The starting design is a 68-residue minibinder set against a YubB ferredoxin-like domain-containing protein from Deinococcus. Every structure and every effect on binding described here is a computed prediction, not a measurement.

Target sequence: MTNWCQNRLEVSGPTPLLGAWRAAQQGASPGQVGGRSQALSFHAQLPAPPDAPGPHRARRSSDETQRLGLLLTGHADPTPDLPLDSVSWRILHWGCSGDAAHVTLTSLPERLTLEFLTPWGPPLAWLQAVATAWPALGFELRGIEPGNELYVHVRILNGRVQHSEERAPTGQELLEWGYEPDDA

Starting binder sequence: SDDELYLFIVVPKDGKVVGGGVEIEEDDSPEELERKVKEFLLSQGLSEKKAERYAQMNVDDRIKYLNQ

The predicted pose of the binder on its target:
Amino acid sequence: MTNWCQNRLEVSGPTPLLGAWRAAQQGASPGQVGGRSQALSFHAQLPAPPDAPGPHRARRSSDETQRLGLLLTGHADPTPDLPLDSVSWRILHWGCSGDAAHVTLTSLPERLTLEFLTPWGPPLAWLQAVATAWPALGFELRGIEPGNELYVHVRILNGRVQHSEERAPTGQELLEWGYEPDDA
Amino acid sequence: SDDELYLFIVVPKDGKVVGGGVEIEEDDSPEELERKVKEFLLSQGLSEKKAERYAQMNVDDRIKYLNQ
């Protein structure tokens, strides 16, 4: 059973640059039959490889497995000799295992607001990659998933994190985001 | 046997990558897989909340893939 994280992303900057950014994030999610283009797809900026996750499960000696794990550990941007399965790739490069769902876009002069769902947690790896690629835009993400007591607030300007907070949501935040505090 | 069945896991930690194999059985239930992945991630220094979240992601998404 998937716990859905609600996300609210605000993107700020000059109107022509926001228009270019909006166009770059638009697309269809991979693997959806008859999939429609949506206002935000992580795949549009960061395309996931089209592989099956089968190779991640194999018989190996314990020593071989430990060596492969050590080879990958500690790299900020690994290109391992062993290909990543698609699930691992999405977790590593997007920060969550699924593309944005139920996307709503509100457009104002010099500001876009995107609301969307992600499985289990916010797409913080995707956000950092996008903010690095678009340093002239400002990004502010708030995400909430009460099942895992998760509230996230990140602000990035000039490709650099200005604020980063991860904690349990307050009762006021639960109400603001449409949750009821403890139905027990 | 010298060879065991492994589920190879890769997750982010503190801006870097943590990778390794989780020893599993052919008949492990989804709940047993999640527990084993979580235990591995805890052993690698992830917090309780992050280890649980990444274990849920790894197992949940793979189950959906296999059932499609």
């Amino acid at each position: 059973m998937t716990n859905w994280c609600q996300n609210r992303l605000e993107v700020s900057g000059p109107t022509p640059l926001l228009g270019a950014w909006r166009a770059a994030q638009q697309g269809a999610s991979p693997g959806q039959v008859g999939g429609r283009s949506q206002a935000l797809s992580f795949h549009a900026q960061l395309p996931a490889p089209p592989d099956a996750p089968g190779p991640h499960r194999a018989r190996r000696s314990s020593d071989e497995t430990q060596r492969l794990g050590l080879l990958l550990t500690g790299h900020a941007d690994p290109t391992p000799d062993l290909p990543l399965d698609s699930v691992s790739w999405r977790i590593l490069h997007w920060g969550c295992s699924g593309d944005a769902a139920h996307v709503t876009l509100t457009s104002l002069p010099e500001r876009l607001t995107l609301e969307f769902l992600t499985p289990w947690g916010p797409p913080l790896a995707w956000l950092q990659a996008v903010a690095t690629a678009w340093p002239a835009l400002g990004f502010e993400l708030r995400g909430i998933e009460p099942g895992n007591e998760l509230y996230v607030h990140v602000r990035i300007l000039n490709g650099r994190v200005q604020h980063s907070e991860e904690r349990a949501p307050t009762g006021q935040e639960l109400l603001e985001w449409g949750y009821e505090p403890d139905d027990a | 046997s010298d060879d065991e069945l492994y589920l190879f896991i890769v997750v982010p930690k503190d801006g870097k990558v943590v990778g390794g194999g989780v020893e599993i059985e052919e008949d492990d239930s989804p709940e047993e897989l999640e527990r084993k992945v979580k235990e591995f991630l805890l052993s690698q220094g992830l917090s309780e909340k992050k280890a649980e979240r990444y274990a849920q992601m790894n197992v949940d998404d793979r189950i959906k893939y296999l059932n499609q």

The binder meets the target mainly with two strands and its second helix. On the first strand, Y6 and F8 form backbone hydrogen bonds with a target loop, while V10 and P12 rest against target L84 and L92. On the second strand, V17 and G19 hydrogen-bond to the target's T73 to H75 stretch. The helix places Y54 and M57 against target I91, with charged residues making salt bridges on either side. This design is the first baseline, and a candidate replaces the baseline only when it is predicted to bind better.

## Candidate 1: K49N

Q: Would K49N be predicted to mature affinity?

A: No, predicted affinity stays about flat. In the binder's second helix, K49 forms a salt bridge with target E149, whereas the shorter, neutral asparagine only grazes target N148. A few contacts near the binder's N-terminus also go. The salt bridge appears dispensable, but with nothing gained, the baseline keeps K49.

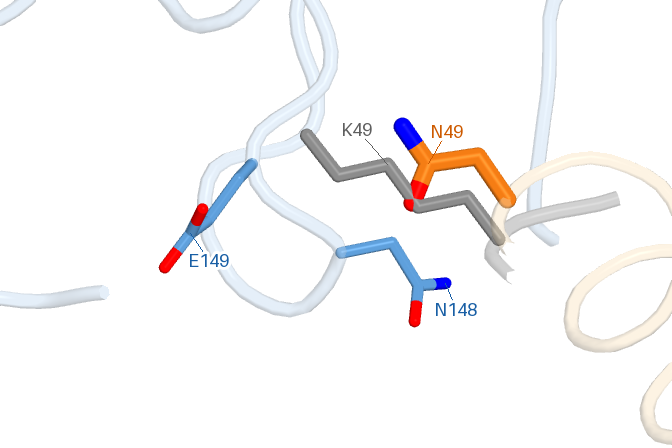
K49N beside target N148 and E149, with the old side chain in gray, the new one in orange and target residues in blue. The close-ups each come from a single predicted structure, whose polar contacts are dashed; the text goes by what most predictions agree on, which may be fewer bonds.

## Candidate 2: E52G

Q: What is the expected affinity change for the E52G variant?

A: An increase, and E52G joins the baseline. E52, on the same helix, only brushes target N148, and glycine makes no lasting contact. Elsewhere, binder F8 gains packing against target T65, and binder K49 loses its salt bridge. These contacts do not clearly explain the gain.

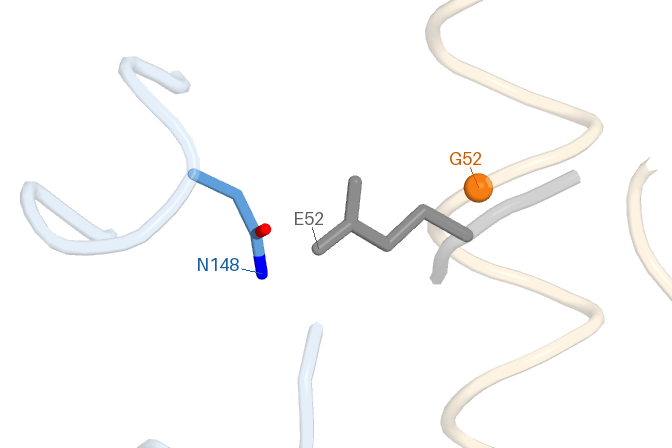
E52G next to target N148.

## Candidate 3: G19A

Q: Is complex formation predicted to be favoured or disfavoured by G19A?

A: Disfavoured, so glycine stays. Alanine keeps the second strand's backbone hydrogen bond to target T73 and adds packing against target L72. However, binder F8 loses its backbone bond to target H56, and binder L5 and Y6 each lose a contact. Fitting the methyl group may come at the first strand's expense in this baseline.

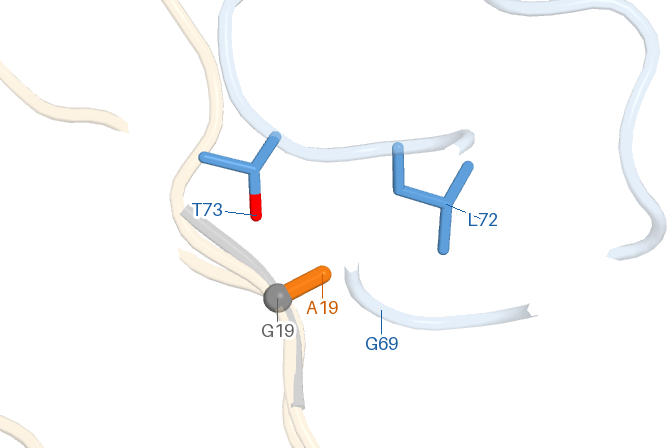
G19A with target G69, L72 and T73.

## Candidate 4: K49F

Q: How does the K49F variant stack up against the baseline on predicted binding?

A: Behind it. K49 now only skims target E149 and E166 to A168, while phenylalanine settles against target E166. Since asparagine is tolerated here, this charged patch probably suits a polar side chain better than a hydrophobic ring.

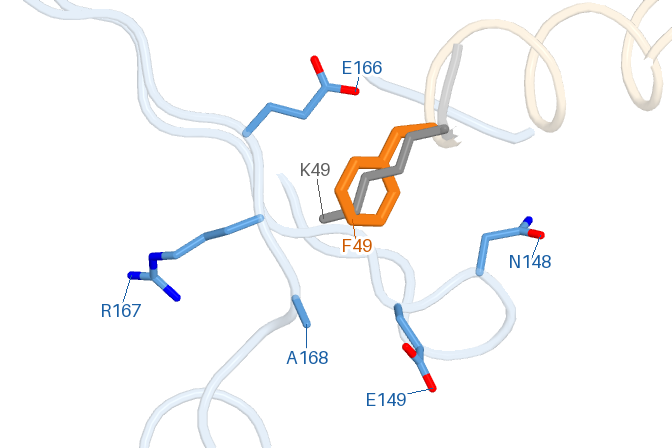
K49F near target E149, E166 and R167.

## Candidate 5: M57Q

Q: Would M57Q count as an affinity-maturing mutation in the prediction?

A: No, it sharply erodes predicted affinity. From the middle of the helix, M57 nestles among target I91, C96, S97 and W120. Glutamine hydrogen-bonds to the backbone of target S97 but retains only the W120 packing. A polar amide seems a poor substitute for methionine in this largely hydrophobic pocket.

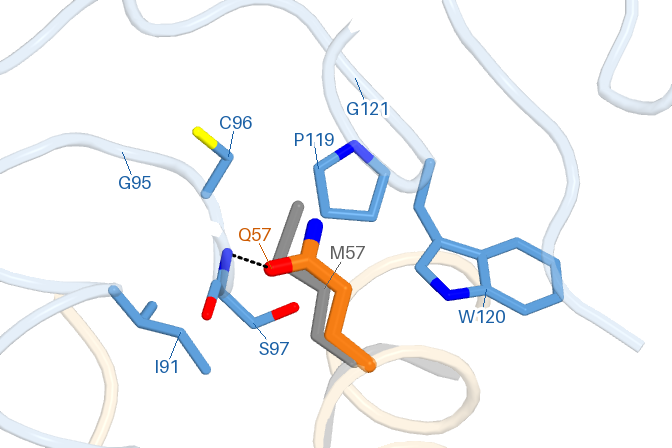
M57Q among target I91, C96, S97 and W120.

## Candidate 6: G19H

Q: What affinity change is expected for the G19H variant?

A: A large decrease. Histidine gives up the backbone bond to target T73, instead lying against target L71, G74, A76 and P78 and bonding to the A76 backbone. The binder shifts, and its N-terminal segment pairs differently with the target loop. The ring is probably too bulky for the original arrangement.

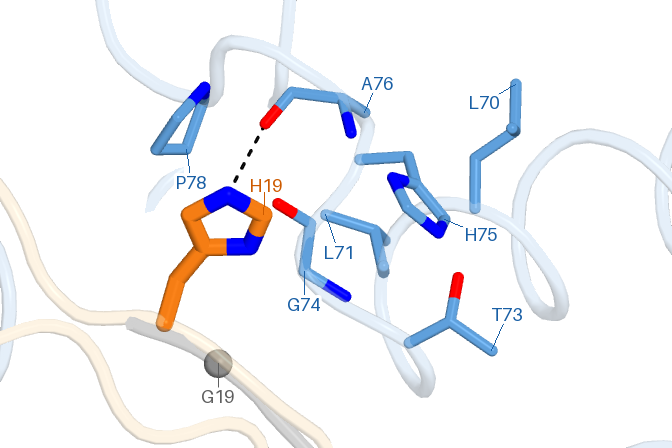
G19H with target L71, T73, G74, A76 and P78.

## Candidate 7: R62Y

Q: Is modelled complex formation favoured or disfavoured by R62Y?

A: Favoured, and R62Y is carried forward with E52G. Late in the helix, R62 lies against target H56 and V87, forms a salt bridge with target D85 and hydrogen-bonds to target S88. Tyrosine trades all this for packing against target A58. The first strand also changes partners, with binder Y6 now bonding to the backbone of target R59. A better fit to that loop may outweigh the lost polar contacts.

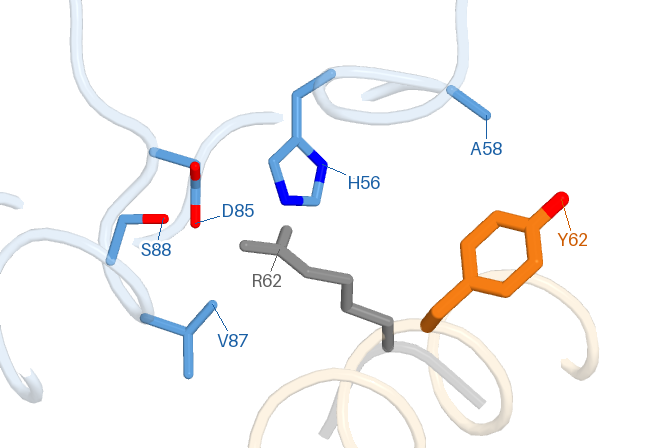
R62Y with target H56, A58, D85, V87 and S88.

## Candidate 8: Y65E

Q: Where does the Y65E variant stand against the new baseline on computed binding?

A: Far behind it. Near the helix's end, Y65 rests on target P55. Glutamate contacts target H56 instead, and the binder moves, taking its V10 and P12 off target L92. The aromatic ring may steady the whole arrangement in a way that a flexible, charged side chain cannot.

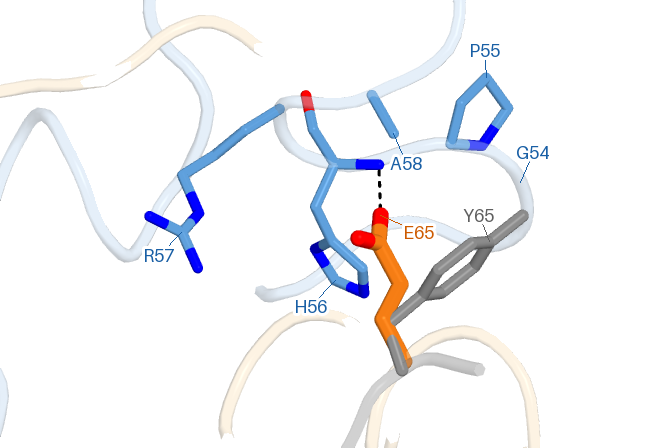
Y65E along the target loop from G54 to A58.

## Candidate 9: M57Q

Q: With Y62 in the binder, would M57Q be expected to mature affinity?

A: No, predicted affinity again falls steeply. The baseline methionine still sits among target I91, C96, S97 and W120. The variant cannot be placed reliably on the target, so its contacts are unknown, but a loss on both baselines suggests that this pocket needs hydrophobic filling.

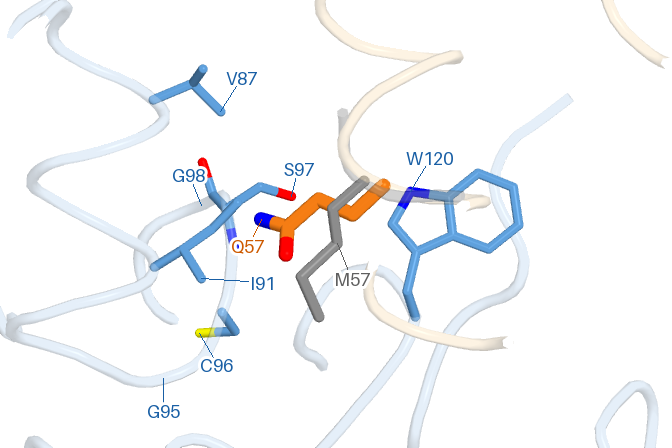
M57Q laid onto the baseline's pose, with target I91, C96, S97 and W120.

## Candidate 10: G19A

Q: What is the expected affinity change for G19A on the present baseline?

A: An increase, so G19A joins E52G and R62Y. As before, alanine keeps the bond to target T73 and touches target L72. This time binder F8 keeps its backbone pairing, and binder F8, V10 and V17 gain contacts with target G69, S88 and H75, respectively, though V10 leaves target L72. The rearrangement accompanying R62Y may let the methyl group fit, a reminder that a mutation's effect depends on its background.

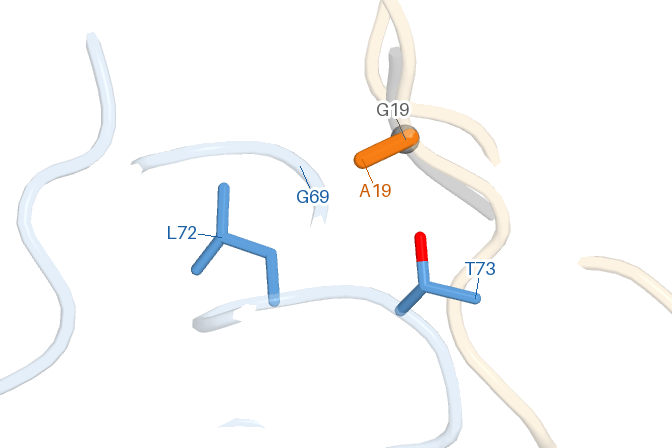
G19A beside target G69, L72 and T73.

## Candidate 11: V10T

Q: Is V10T predicted to favour or disfavour complex formation?

A: To disfavour it. On the first strand, V10 touches target L84, S88 and L92. Threonine keeps only the L84 contact, and the binder shifts. The two side chains are similar in shape, so the likely cost is a hydroxyl replacing a methyl between leucines.

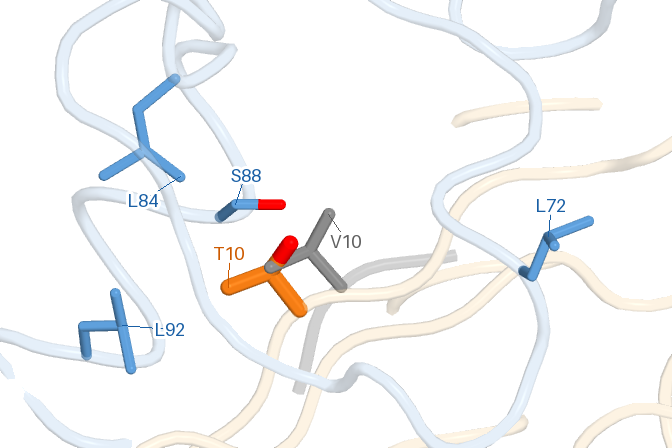
V10T with target L72, L84, S88 and L92.

## Candidate 12: Y54T

Q: How does the Y54T variant compare with the baseline on predicted binding?

A: It falls far behind. Y54 on the helix leans against target I91, whereas the threonine variant yields no trustworthy placement. Threonine is probably too short to supply that packing, and its branching near the backbone also suits helices poorly.

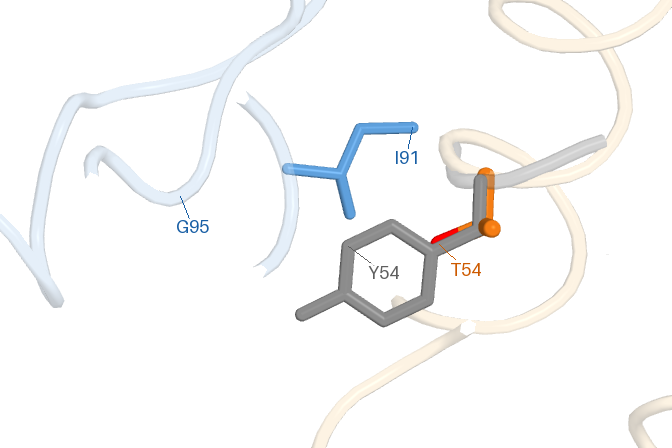
Y54T laid onto the baseline's pose, near target I91 and G95.

## Candidate 13: D60V

Q: Would D60V be modelled as an affinity-maturing change?

A: No, it erodes predicted affinity. Aspartate and valine both lie against target W120 from this helix position, so the contacts leave the loss unexplained. A more hydrophobic neighbour for a tryptophan is not automatically an improvement.

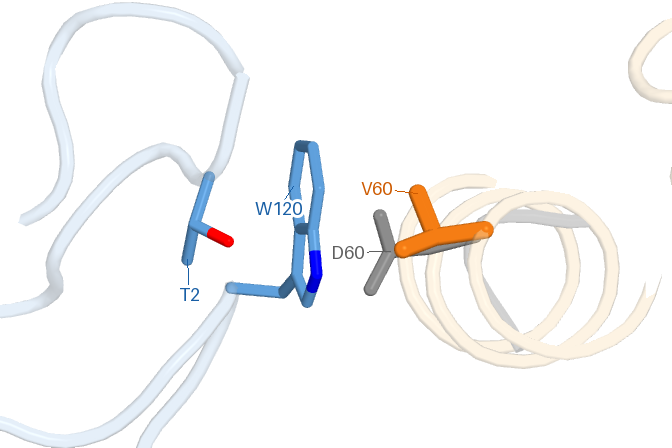
D60V beside target T2 and W120.

## Candidate 14: R53S

Q: What change in affinity is expected from R53S?

A: A decrease. R53 reaches from the helix to lie along target L150 and form a salt bridge with target E166. Serine does neither and touches target N148, while the binder shifts and its V10 and P12 leave target L92. Arginine's length and charge may both help hold the helix in place.

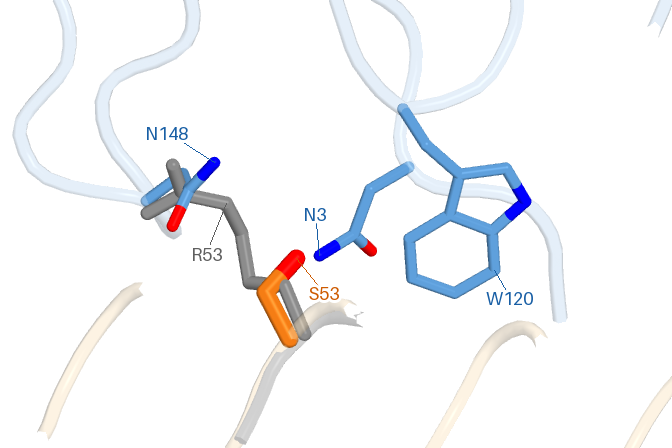
R53S with target N3, W120 and N148, the old binder laid onto the new pose.

## Candidate 15: P12N

Q: Is computed complex formation favoured or disfavoured by P12N?

A: Strongly disfavoured. P12 on the first strand sits against target L92, and no dependable pose emerges with asparagine. Losing proline's nonpolar surface, its restraint on the backbone, or both could be responsible.

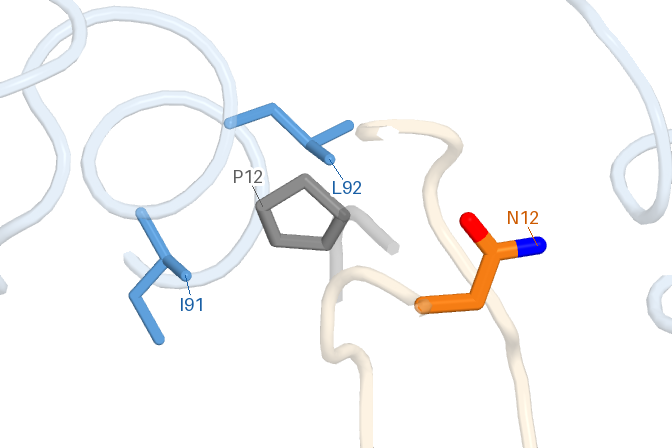
P12N laid onto the baseline's pose, next to target I91 and L92.

## Candidate 16: M57L

Q: How does the M57L variant stack up against the baseline on modelled binding?

A: Far behind it. Leucine keeps methionine's contact with target W120 but misses target I91, C96 and S97, and the binder changes position. Together with the glutamine results, this suggests that the pocket needs both nonpolar character and the reach of an unbranched chain.

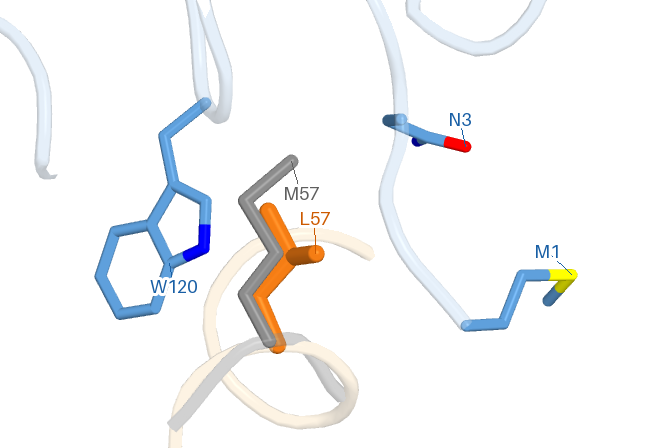
M57L with target M1, N3 and W120, the old binder laid onto the new pose.

## The final design and what the target wants

The best design is candidate 10, which carries G19A, E52G and R62Y. It is predicted to bind far better than the start, with a confidently modelled interface.

Final binder sequence: SDDELYLFIVVPKDGKVVAGGVEIEEDDSPEELERKVKEFLLSQGLSEKKAGRYAQMNVDDYIKYLNQ

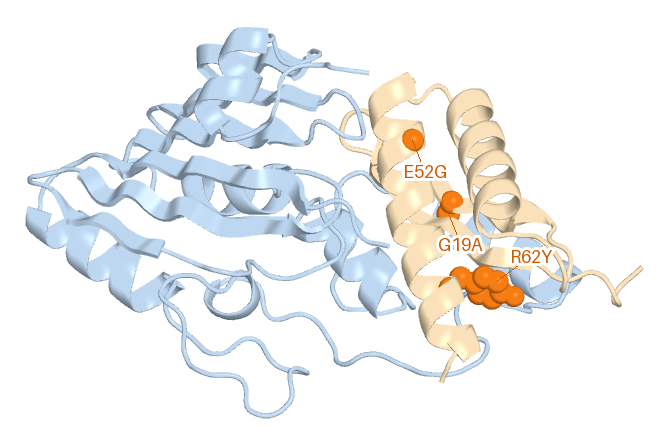
The whole final complex, with the target in pale blue, the binder in pale orange and side chains that differ from the start as orange spheres.

The predictions favour a binder whose strands pair with target loops through the backbones of Y6, F8 and V17, and whose nonpolar side chains cover target I91 and L92. In the binder, that means valine at 10, proline at 12, tyrosine at 54 and methionine at 57, which also reaches target W120. Around this centre, they favour a long, positive side chain at binder position 53 facing target E166, and tyrosines at 62 and 65 against the target's G54 to A58 loop. Glycine is preferred to glutamate at binder position 52, while alanine at 19 helps only on the baseline that contains Y62.

In the binder, the predictions argue against polar replacements at 10, 12 and 57, leucine at 57, short side chains at 53 and 54, bulk at 19 and glutamate at 65. They also give no support to adding hydrophobic groups indiscriminately, since phenylalanine at 49 and valine at 60 both lower predicted affinity.